# Mutating a minibinder against a bacterial phosphotyrosine protein phosphatase I domain-containing protein

Target sequence: MKKILVLCTGNSCRSIMAEAAINHYLKDQFIAYSAGVQPSVINPWAVRVLSELGIDTGAYYSKSVTEFLSREDLDLVITVCDHARESCPVFLKPVQQVHLGIEDPAPYSGLPEEEALPYFRKALEDVIDKVLGYLKTLD

Starting binder: GEEEEEEEERREREEKLEEFKEQLRELEEQMERNRGSSIYEIYAEIYERNMRKFRELIEAAAA

Here is the predicted structure of the unmutated complex.
């Protein structure tokens, strides 16, 4: 089984969505982790839209990419925002990196629920289409 | 040597614990700001999981 690390800046939304979606839909082929270069906290709208698809998030929390730098078992690192791509630290064991940019829904977090959710649903759709779509092409 | 390695390991552990404390403080602020709103319960759930992880790290450091 291949081990995937998904990076974004805060590990609050897009990388959490990717971790949760990969482990939910592709659990027979991949084990996913996520981290941030400047970890913050999970965005509640990310939790909400994942739960709308029946995807559990109870095991996930925001964490620093530094926890993964000494890992020797990672097969792939995926960056989902430009800052994570540009700020990604050096891993002790070289690992392939791929950039699959996803638009940040965080600017819409302050909107009323009915206005914010469509942006977060779109971000999750983009994660599934782009990130999981890419992983499905790997042999 | 050995004393420098123990000090570095202790520093890394303290840094990780401080990161969790900052996350808990941020979650507490968000819960207070959103008291009575629909997202309060989601923030509270995230807070409880972060607190549980923080306790686990403290217990591991004490072992």
């Amino acid at each position: 089984m291949k081990k995937i690390l998904v990076l974004c800046t805060g590990n609050s939304c897009r990388s959490i969505m990717a971790e949760a979606a990969i482990n939910h839909y592709l659990k027979d082929q991949f084990i996913a982790y996520s981290a941030g270069v400047q970890p913050s906290v999970i965005n509640p709208w990310a939790v909400r839209v994942l739960s709308e698809l029946g995807i559990d998030t109870g095991a996930y929390y925001s964490k620093s990419v530094t926890e993964f730098l000494s890992r020797e078992d990672l097969d792939l690192v995926i960056t989902v925002c430009d800052h994570a791509r540009e700020s990604c630290p050096v891993f002790l064991k070289p690992v392939q990196q791929v950039h699959l940019g996803i638009e940040d829904p965080a600017p819409y977090s302050g909107l009323p629920e009915e206005e914010a959710l469509p942006y977060f649903r779109k971000a999750l759709e983009d994660v599934i289409d782009k990130v999981l779509g890419y992983l499905k092409t790997l042999d | 040597g050995e004393e420098e390695e123990e000090e570095e390991e202790r520093r890394e552990r303290e840094e990780k614990l401080e990161e969790f404390k900052e996350q808990l403080r941020e979650l507490e602020e968000q819960m207070e700001r959103n008291r009575g709103s629909s997202i309060y319960e989601i923030y509270a759930e995230i807070y409880e999981r972060n607190m549980r992880k923080f306790r686990e790290l403290i217990e591991a450091a004490a072992a």

All structures and binding effects here are computed, and none has been measured.

## Round 1: p.Ile46Asp

Ile46, on the binder's second helix, packs against the target's Ile42, Pro44 and Val47. The p.Ile46Asp mutation may render the binder far less potent at binding than the starting design, which remains the working design.

The variant has no reliable predicted binding mode. A carboxylate on this nonpolar patch would probably shed water without finding a compensating partner.

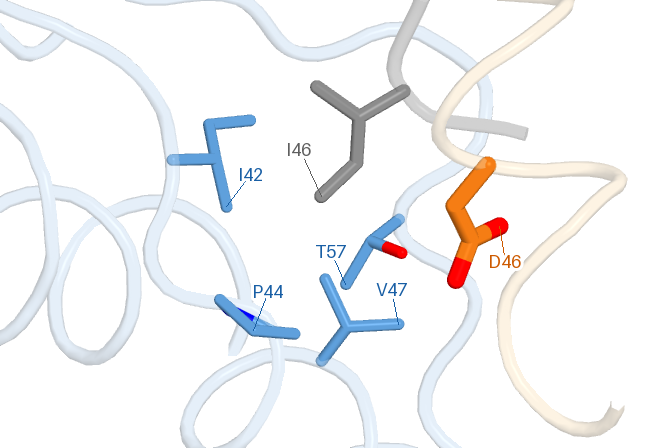
The p.Ile46Asp variant overlaid on the earlier pose near target Ile42, Pro44 and Val47, with the old side chain gray, the new one orange and target residues blue. Each close-up shows one of several predicted models, with close polar atoms joined by dashes; the description keeps to bonds found in a majority of the models.

## Round 2: p.Glu19Val + p.Ile39Val + p.Arg49Asn

Glu19, on the binder's first helix, lies near the target's like-charged Glu67. On the second helix, Ile39 packs against target Pro44 and Trp45, while Arg49 hydrogen-bonds to the backbone of target Thr57 and touches Gly58. Predicted affinity for this variant goes down sharply, and it is discarded.

No convincing complex emerges, so there are no new contacts to inspect and no way to divide the blame.

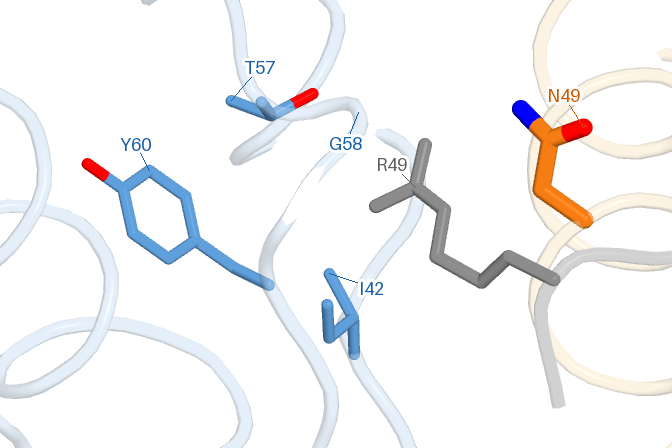
The p.Arg49Asn change overlaid on the earlier pose, near target Thr57, Gly58 and Tyr60.

## Round 3: p.Glu19Thr

Binder Glu19 still has its negative charge close to the target's Glu67. Predicted binding after p.Glu19Thr is improved, and the variant becomes the working design.

Thr19 only grazes the target's Pro39, so the gain likely comes from relieving repulsion. Valine also removed that charge in round 2, but its effect was tangled with two other mutations.

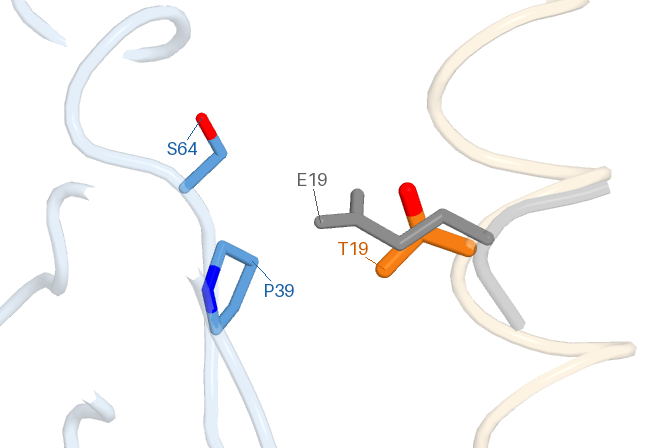
The p.Glu19Thr change beside target Pro39 and Ser64.

## Round 4: p.Arg49Asn + p.Glu59Ala

Binder Arg49 lies against the target loop at Thr57 and Gly58, hydrogen-bonding to Thr57. Glu59, farther along the second helix, has no persistent target contact. Computed affinity after this pair is greatly improved, and both mutations join the working design.

Asn49 hydrogen-bonds to the backbone of target Tyr60, while Ala59 makes no lasting contact. Binder Arg52 gains a hydrogen bond to the backbone of target Gly58, and binder Glu45 comes near the like-charged target Asp56. A short amide may let the helix settle better against the loop, although neither mutation is tested alone. Evidently Asn49 need not be harmful, despite round 2.

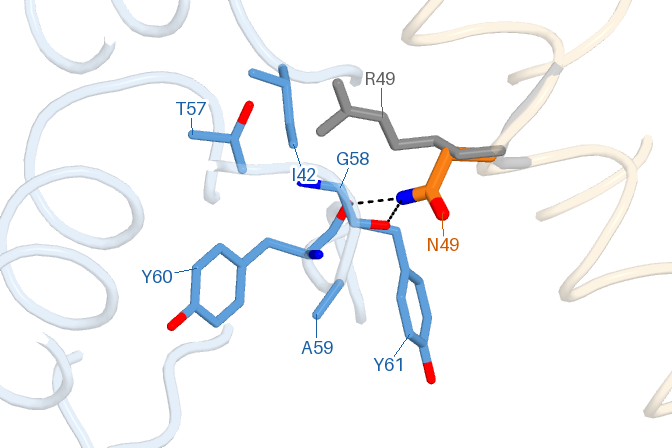
The p.Arg49Asn change with target Thr57, Gly58, Tyr60 and Tyr61.

## Round 5: p.Glu15Leu + p.Gln23Leu + p.Arg52Lys

On the binder's first helix, Glu15 has no regular partner, while Gln23 packs against target Val41 and hydrogen-bonds to the backbone of Ser40 and Ser62. Binder Arg52 bonds to the target's Gly58 backbone. These mutations may leave the binder much less potent than the working design, so none is kept.

The binder shifts position, none of the new residues holds a contact, and its Ile46 leaves target Pro44. The shift may matter more than any individual lost hydrogen bond.

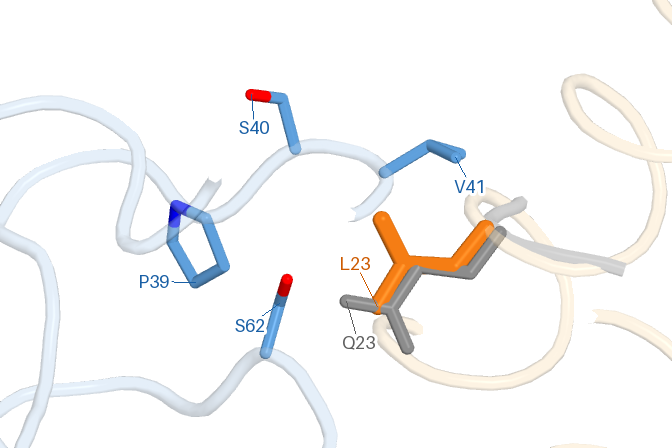
The p.Gln23Leu change with target Ser40, Val41 and Ser62.

## Round 6: p.Ile46Met + p.Lys53Leu

Binder Ile46 covers the target's Ile42, Pro44 and Val47, and Lys53, two turns along, rests on target Tyr61. Predicted affinity falls steeply, and the working design stands.

Both replacements keep those partners. The binder's own Ile42 gains contact with target Trp45, while its Gln23 loses the bond to target Ser40. These small differences hardly explain the drop. Methionine's flexibility or the missing lysine charge could contribute.

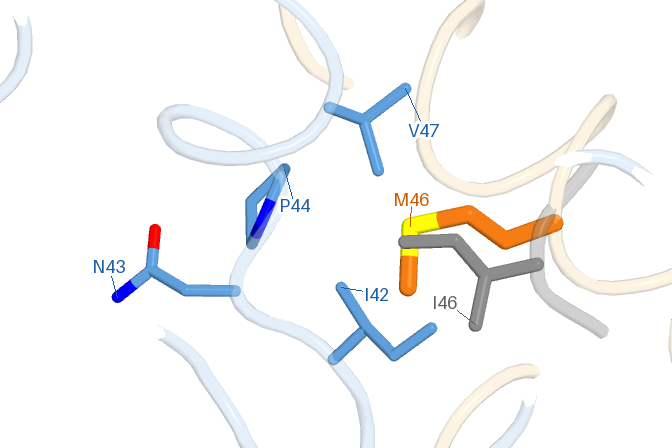
The p.Ile46Met change with target Ile42, Pro44 and Val47.

## Round 7: p.Arg52Leu + p.Lys53Glu

These binder neighbors contact the target's Gly58 backbone and Tyr61, respectively. Modelled binding after the double mutation is greatly reduced, so it is dropped.

Leu52 has no lasting contact, whereas Glu53 still lies on Tyr61. Binder Glu45 moves away from target Asp56, but that brings no rescue. Losing two positive charges and adding a negative one may be costly against a face bearing Asp56 and Glu67.

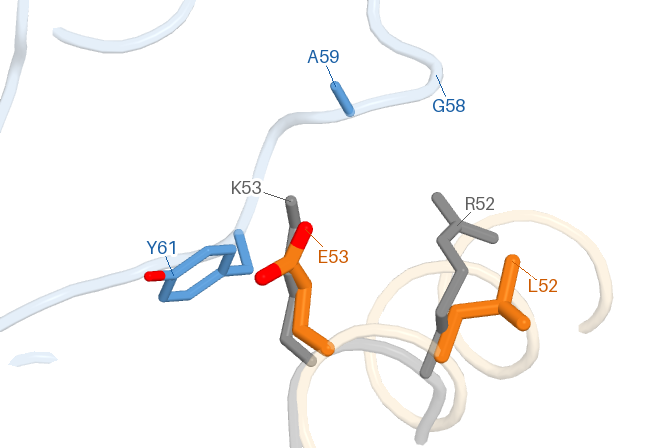
The p.Arg52Leu + p.Lys53Glu changes with target Gly58, Ala59 and Tyr61.

## Round 8: p.Glu26Arg + p.Leu27Ile

Glu26 and Leu27, on the binder's first helix, both pack against the target's loop residue Val41. Expected affinity after these mutations is reduced, and neither is retained.

Ile27 stays on Val41, but Arg26 packs against target Ser40 instead. Thinner coverage of Val41 could be responsible, as could isoleucine's branching close to the helix backbone.

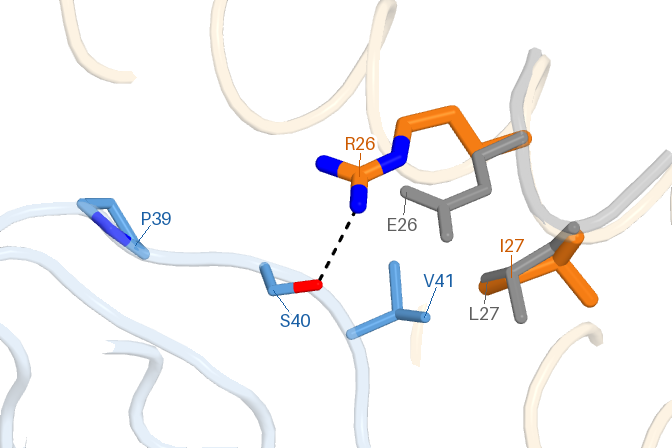
The p.Glu26Arg + p.Leu27Ile changes with target Pro39, Ser40 and Val41.

## Round 9: p.Tyr43Leu

Tyr43, on the binder's second helix, packs against the target's Pro44. The p.Tyr43Leu mutation may make the binder far less potent than the working design, which keeps its tyrosine.

No dependable docking arrangement is found. Proline rings pack well against aromatic faces, so hydrophobicity alone is probably insufficient here. Leucine also lacks tyrosine's hydroxyl.

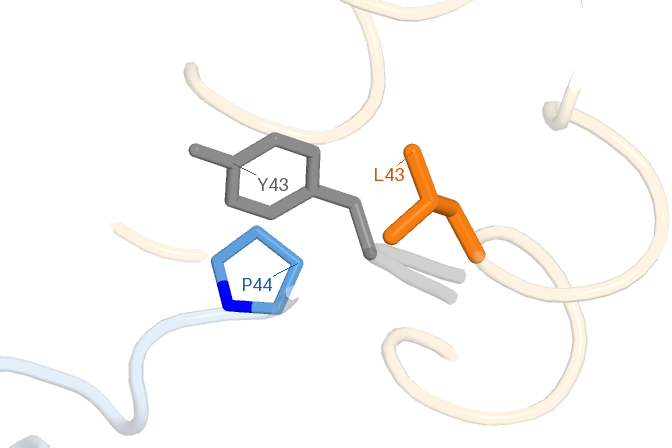
The p.Tyr43Leu variant overlaid on the earlier pose beside target Pro44.

## Round 10: p.Glu15Asp + p.Leu27Glu

Binder Glu15 has no consistent target partner, while Leu27 sits against target Val41. Predicted affinity for the pair goes down heavily, and the working design is unchanged.

The complex cannot be modelled with confidence. Glu27 is the likelier culprit because it replaces a hydrophobic contact with a charge, though aspartate at 15 could also weaken the helix.

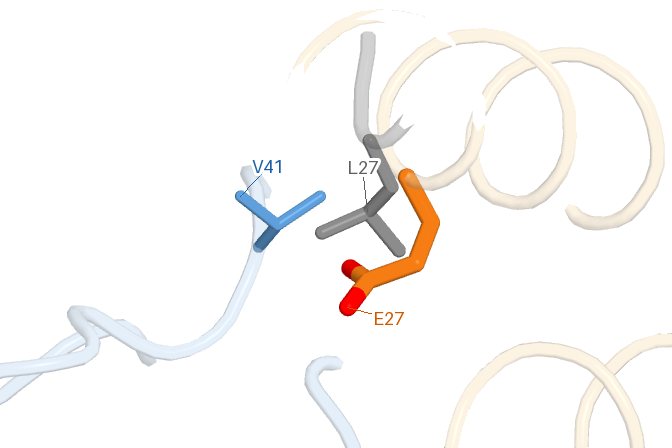
The p.Leu27Glu change overlaid on the earlier pose beside target Val41.

## Round 11: p.Ile46Val + p.Lys53Ala

Binder Ile46 spans target Ile42, Pro44 and Val47, and binder Lys53 contacts target Tyr61. Computed binding after these mutations is reduced, so both are left behind.

Val46 reaches only the target's Ile42, while Ala53 still touches Tyr61. Valine seems too short to cover the patch, although the loss of lysine may share the cost.

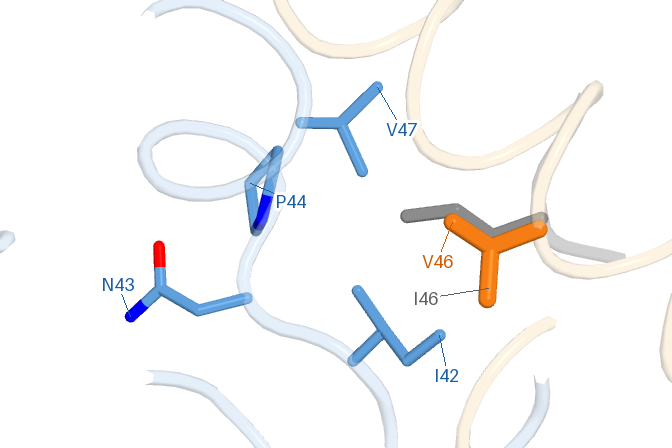
The p.Ile46Val change with target Ile42, Pro44 and Val47.

## Round 12: p.Gln23Gly + p.Ile39Val

Binder Gln23 bonds to the target's Ser40 and Ser62 backbone and touches Val41. Binder Ile39 packs against target Pro44 and Trp45. Predicted affinity after this pair is about the same, and the working design stays as it is.

Gly23 merely brushes Val41, and binder Glu26 loses that contact. Val39 keeps both partners, while binder Ile42 gains target Trp45. Either Gln23's hydrogen bonds are worth less than they look, or better packing at Trp45 offsets their loss.

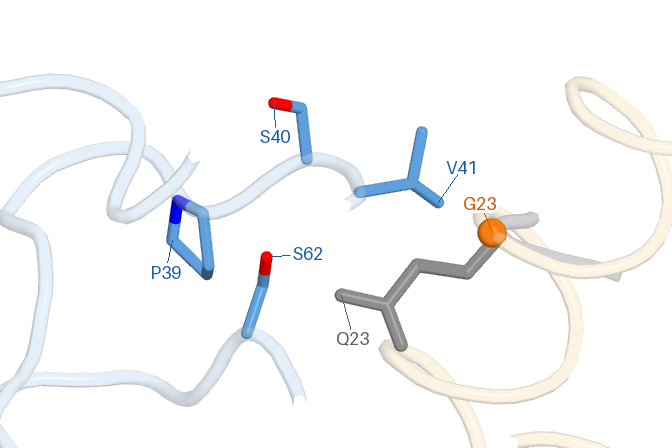
The p.Gln23Gly change with target Ser40, Val41 and Ser62.

## Round 13: p.Glu26Gln + p.Tyr43Asp + p.Lys53Leu

These three binder residues pack against the target's Val41, Pro44 and Tyr61, respectively. Replacing them may render the binder much less potent than the working design, and the variant is set aside.

It has no credible bound arrangement. Asp43 is a strong suspect given round 9, but Leu53 also appeared in the unfavorable round 6.

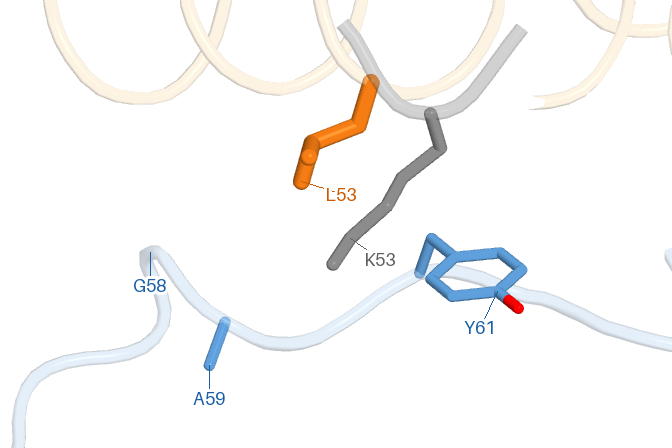
The p.Lys53Leu change overlaid on the earlier pose near target Gly58, Ala59 and Tyr61.

## Round 14: p.Tyr43Phe

Binder Tyr43 rests on target Pro44, and this mutation removes only its hydroxyl. Predicted affinity for the p.Tyr43Phe variant goes down sharply, so tyrosine stays.

Phe43 packs against both Pro44 and Trp45, yet binder Lys16 loses its salt bridge to target Glu67. An aromatic ring alone appears insufficient. The hydroxyl may help set the binder's orientation, but it has no identified target partner, so the reason is uncertain.

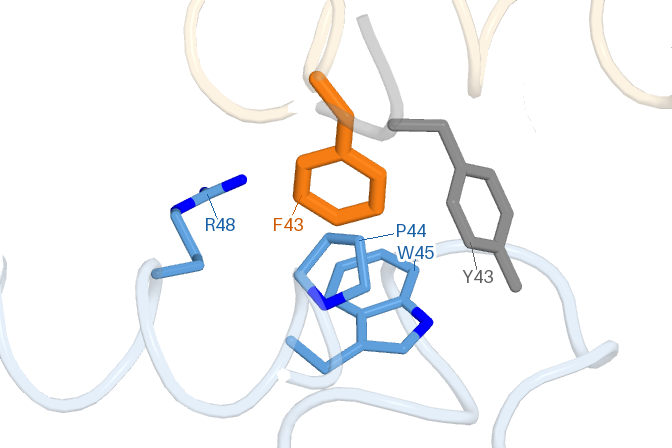
The p.Tyr43Phe change near target Pro44, Trp45 and Arg48, with the old binder overlaid on the new pose.

## Round 15: p.Arg52Asn

Binder Arg52 donates a hydrogen bond to the target's Gly58 backbone. Modelled binding after p.Arg52Asn is essentially unchanged, and the working design retains arginine.

Asn52 makes no sustained contact, so that bond seems dispensable. This points toward the other mutations in rounds 5 and 7 as the main causes of those losses.

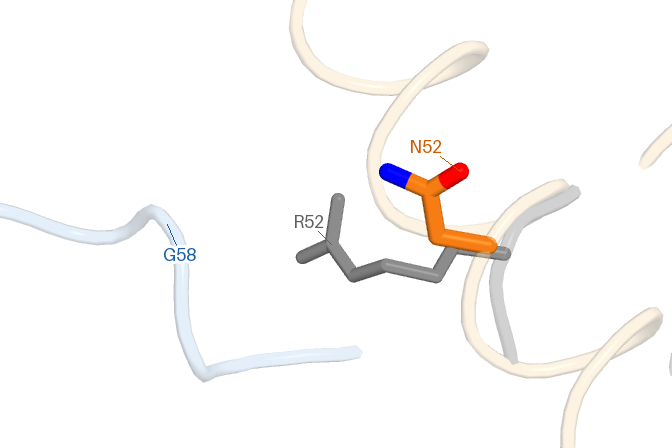
The p.Arg52Asn change beside target Gly58.

## Round 16: p.Phe20Met + p.Glu29Arg + p.Ile39Val

On the binder's first helix, Phe20 packs against target Tyr61, while Glu29 has no stable partner. Binder Ile39 touches target Pro44 and Trp45. Expected affinity after these mutations is improved, and all three enter the working design.

Met20 and Val39 keep the same partners, and Arg29 stays clear of the target. Binder Lys16 gains a hydrogen bond to target Tyr61, and binder Ile42 reaches Trp45, as in round 12. The replacements at 20 and 39 may make room for these neighbors, but no single mutation can take the credit.

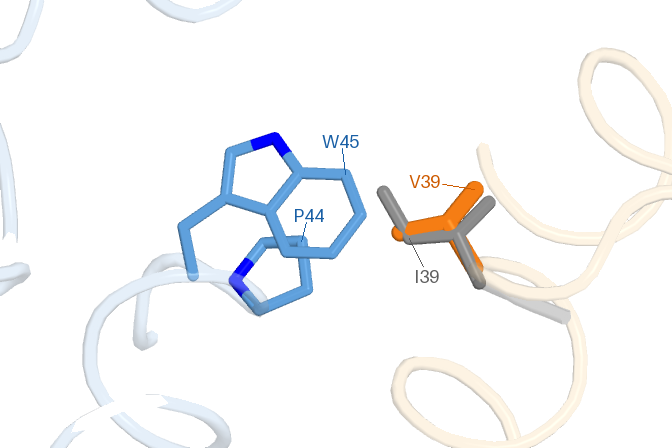
The p.Ile39Val change with target Pro44 and Trp45.

## Round 17: p.Glu15Ile + p.Glu41Asp

Binder Glu15 now grazes the target's Thr66, while Glu41, on the second helix, has no lasting contact. This pair may leave the binder about as potent as the working design, and it is not adopted.

Neither new side chain engages the target, which probably explains the tolerance.

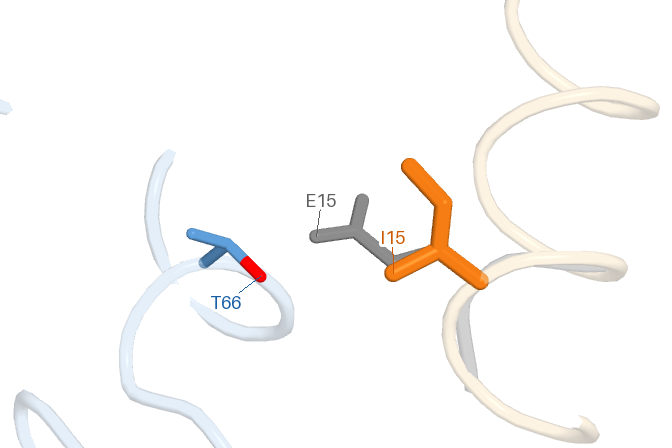
The p.Glu15Ile change beside target Thr66.

## Round 18: p.Glu15Pro + p.Leu27Tyr

Binder Glu15 only skims target Thr66, whereas Leu27 packs against target Val41. Predicted affinity for this variant drops steeply, and the working design carries on.

No trustworthy complex is obtained. Proline could disrupt the first helix by removing a backbone hydrogen bond, and tyrosine could crowd Val41. Either might be enough.

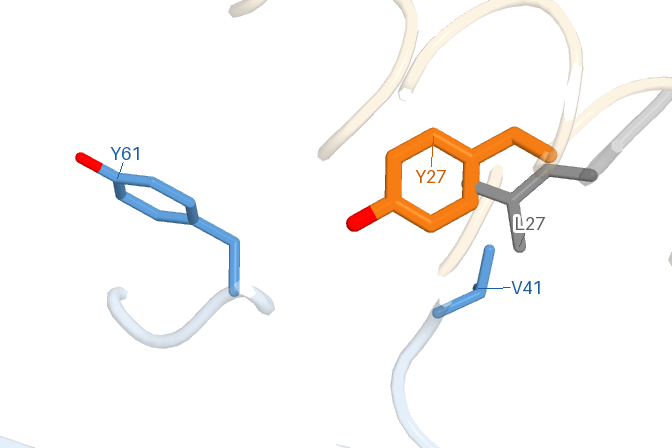
The p.Leu27Tyr change overlaid on the earlier pose near target Val41 and Tyr61.

## Round 19: p.Lys53Glu

Binder Lys53 lies against the target's Tyr61. Computed binding after p.Lys53Glu is greatly reduced, so lysine is kept.

Glu53 still touches Tyr61, but binder Ile42 loses target Trp45. This mutation is costly by itself and could account for round 7. Variants with leucine or alanine here also lost ground, which suggests that positive charge matters beyond simple contact.

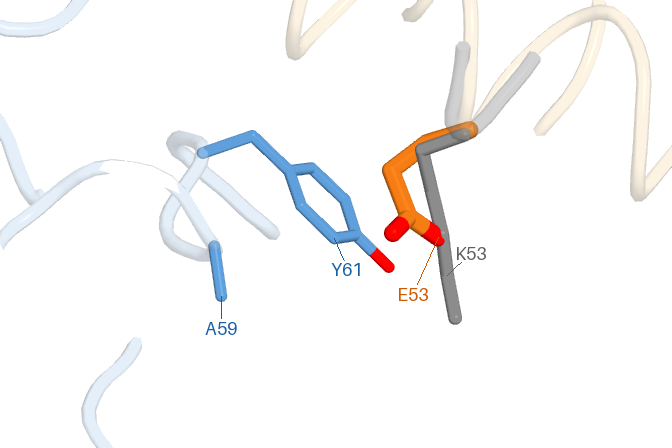
The p.Lys53Glu change with target Ala59 and Tyr61.

## What this target wants from a binder

The best design comes from round 16 and carries p.Glu19Thr + p.Phe20Met + p.Glu29Arg + p.Ile39Val + p.Arg49Asn + p.Glu59Ala. It is predicted to bind far better than the start, with a confidently modelled interface.

Final binder: GEEEEEEEERREREEKLETMKEQLRELERQMERNRGSSVYEIYAEIYENNMRKFRELIAAAAA

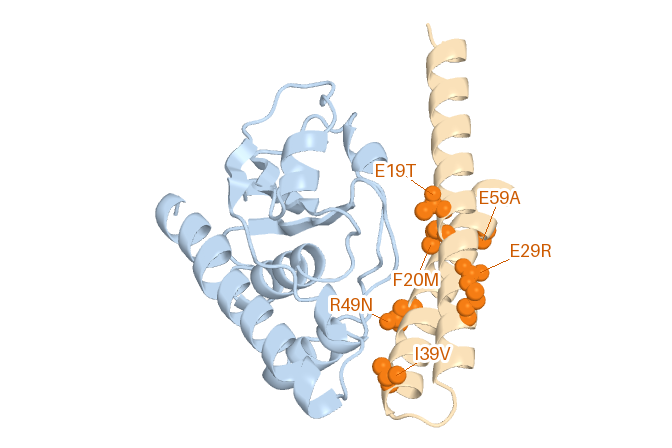
The whole final complex, with the target pale blue, the binder pale orange and side chains that differ from the start as orange spheres.

The predictions favor close nonpolar coverage of the target's Ile42, Pro44, Trp45 and Val47 by the binder's Val39, Ile42, Tyr43 and Ile46. Position 43 appears to need tyrosine specifically, and isoleucine does best among the residues tried at 46. On the first helix, leucine is favored at 27, packing against target Val41 alongside binder Gln23 and Glu26.

Around target Tyr61, the favored design uses Met20, Lys53 and Lys16, the last also forming a salt bridge with target Glu67. It has a neutral threonine at binder position 19, a short asparagine at 49 against target Gly58, and Ser38 hydrogen-bonded to target Glu113. Binder positions 15, 41 and 52 look more forgiving.

The predictions argue against acidic side chains at binder positions 19, 46 and 53, and probably at 27 and 43, as well as against risking proline within a helix. Keeping or adding a contact is no guarantee of predicted affinity, as binder Phe43 and Glu53 both show.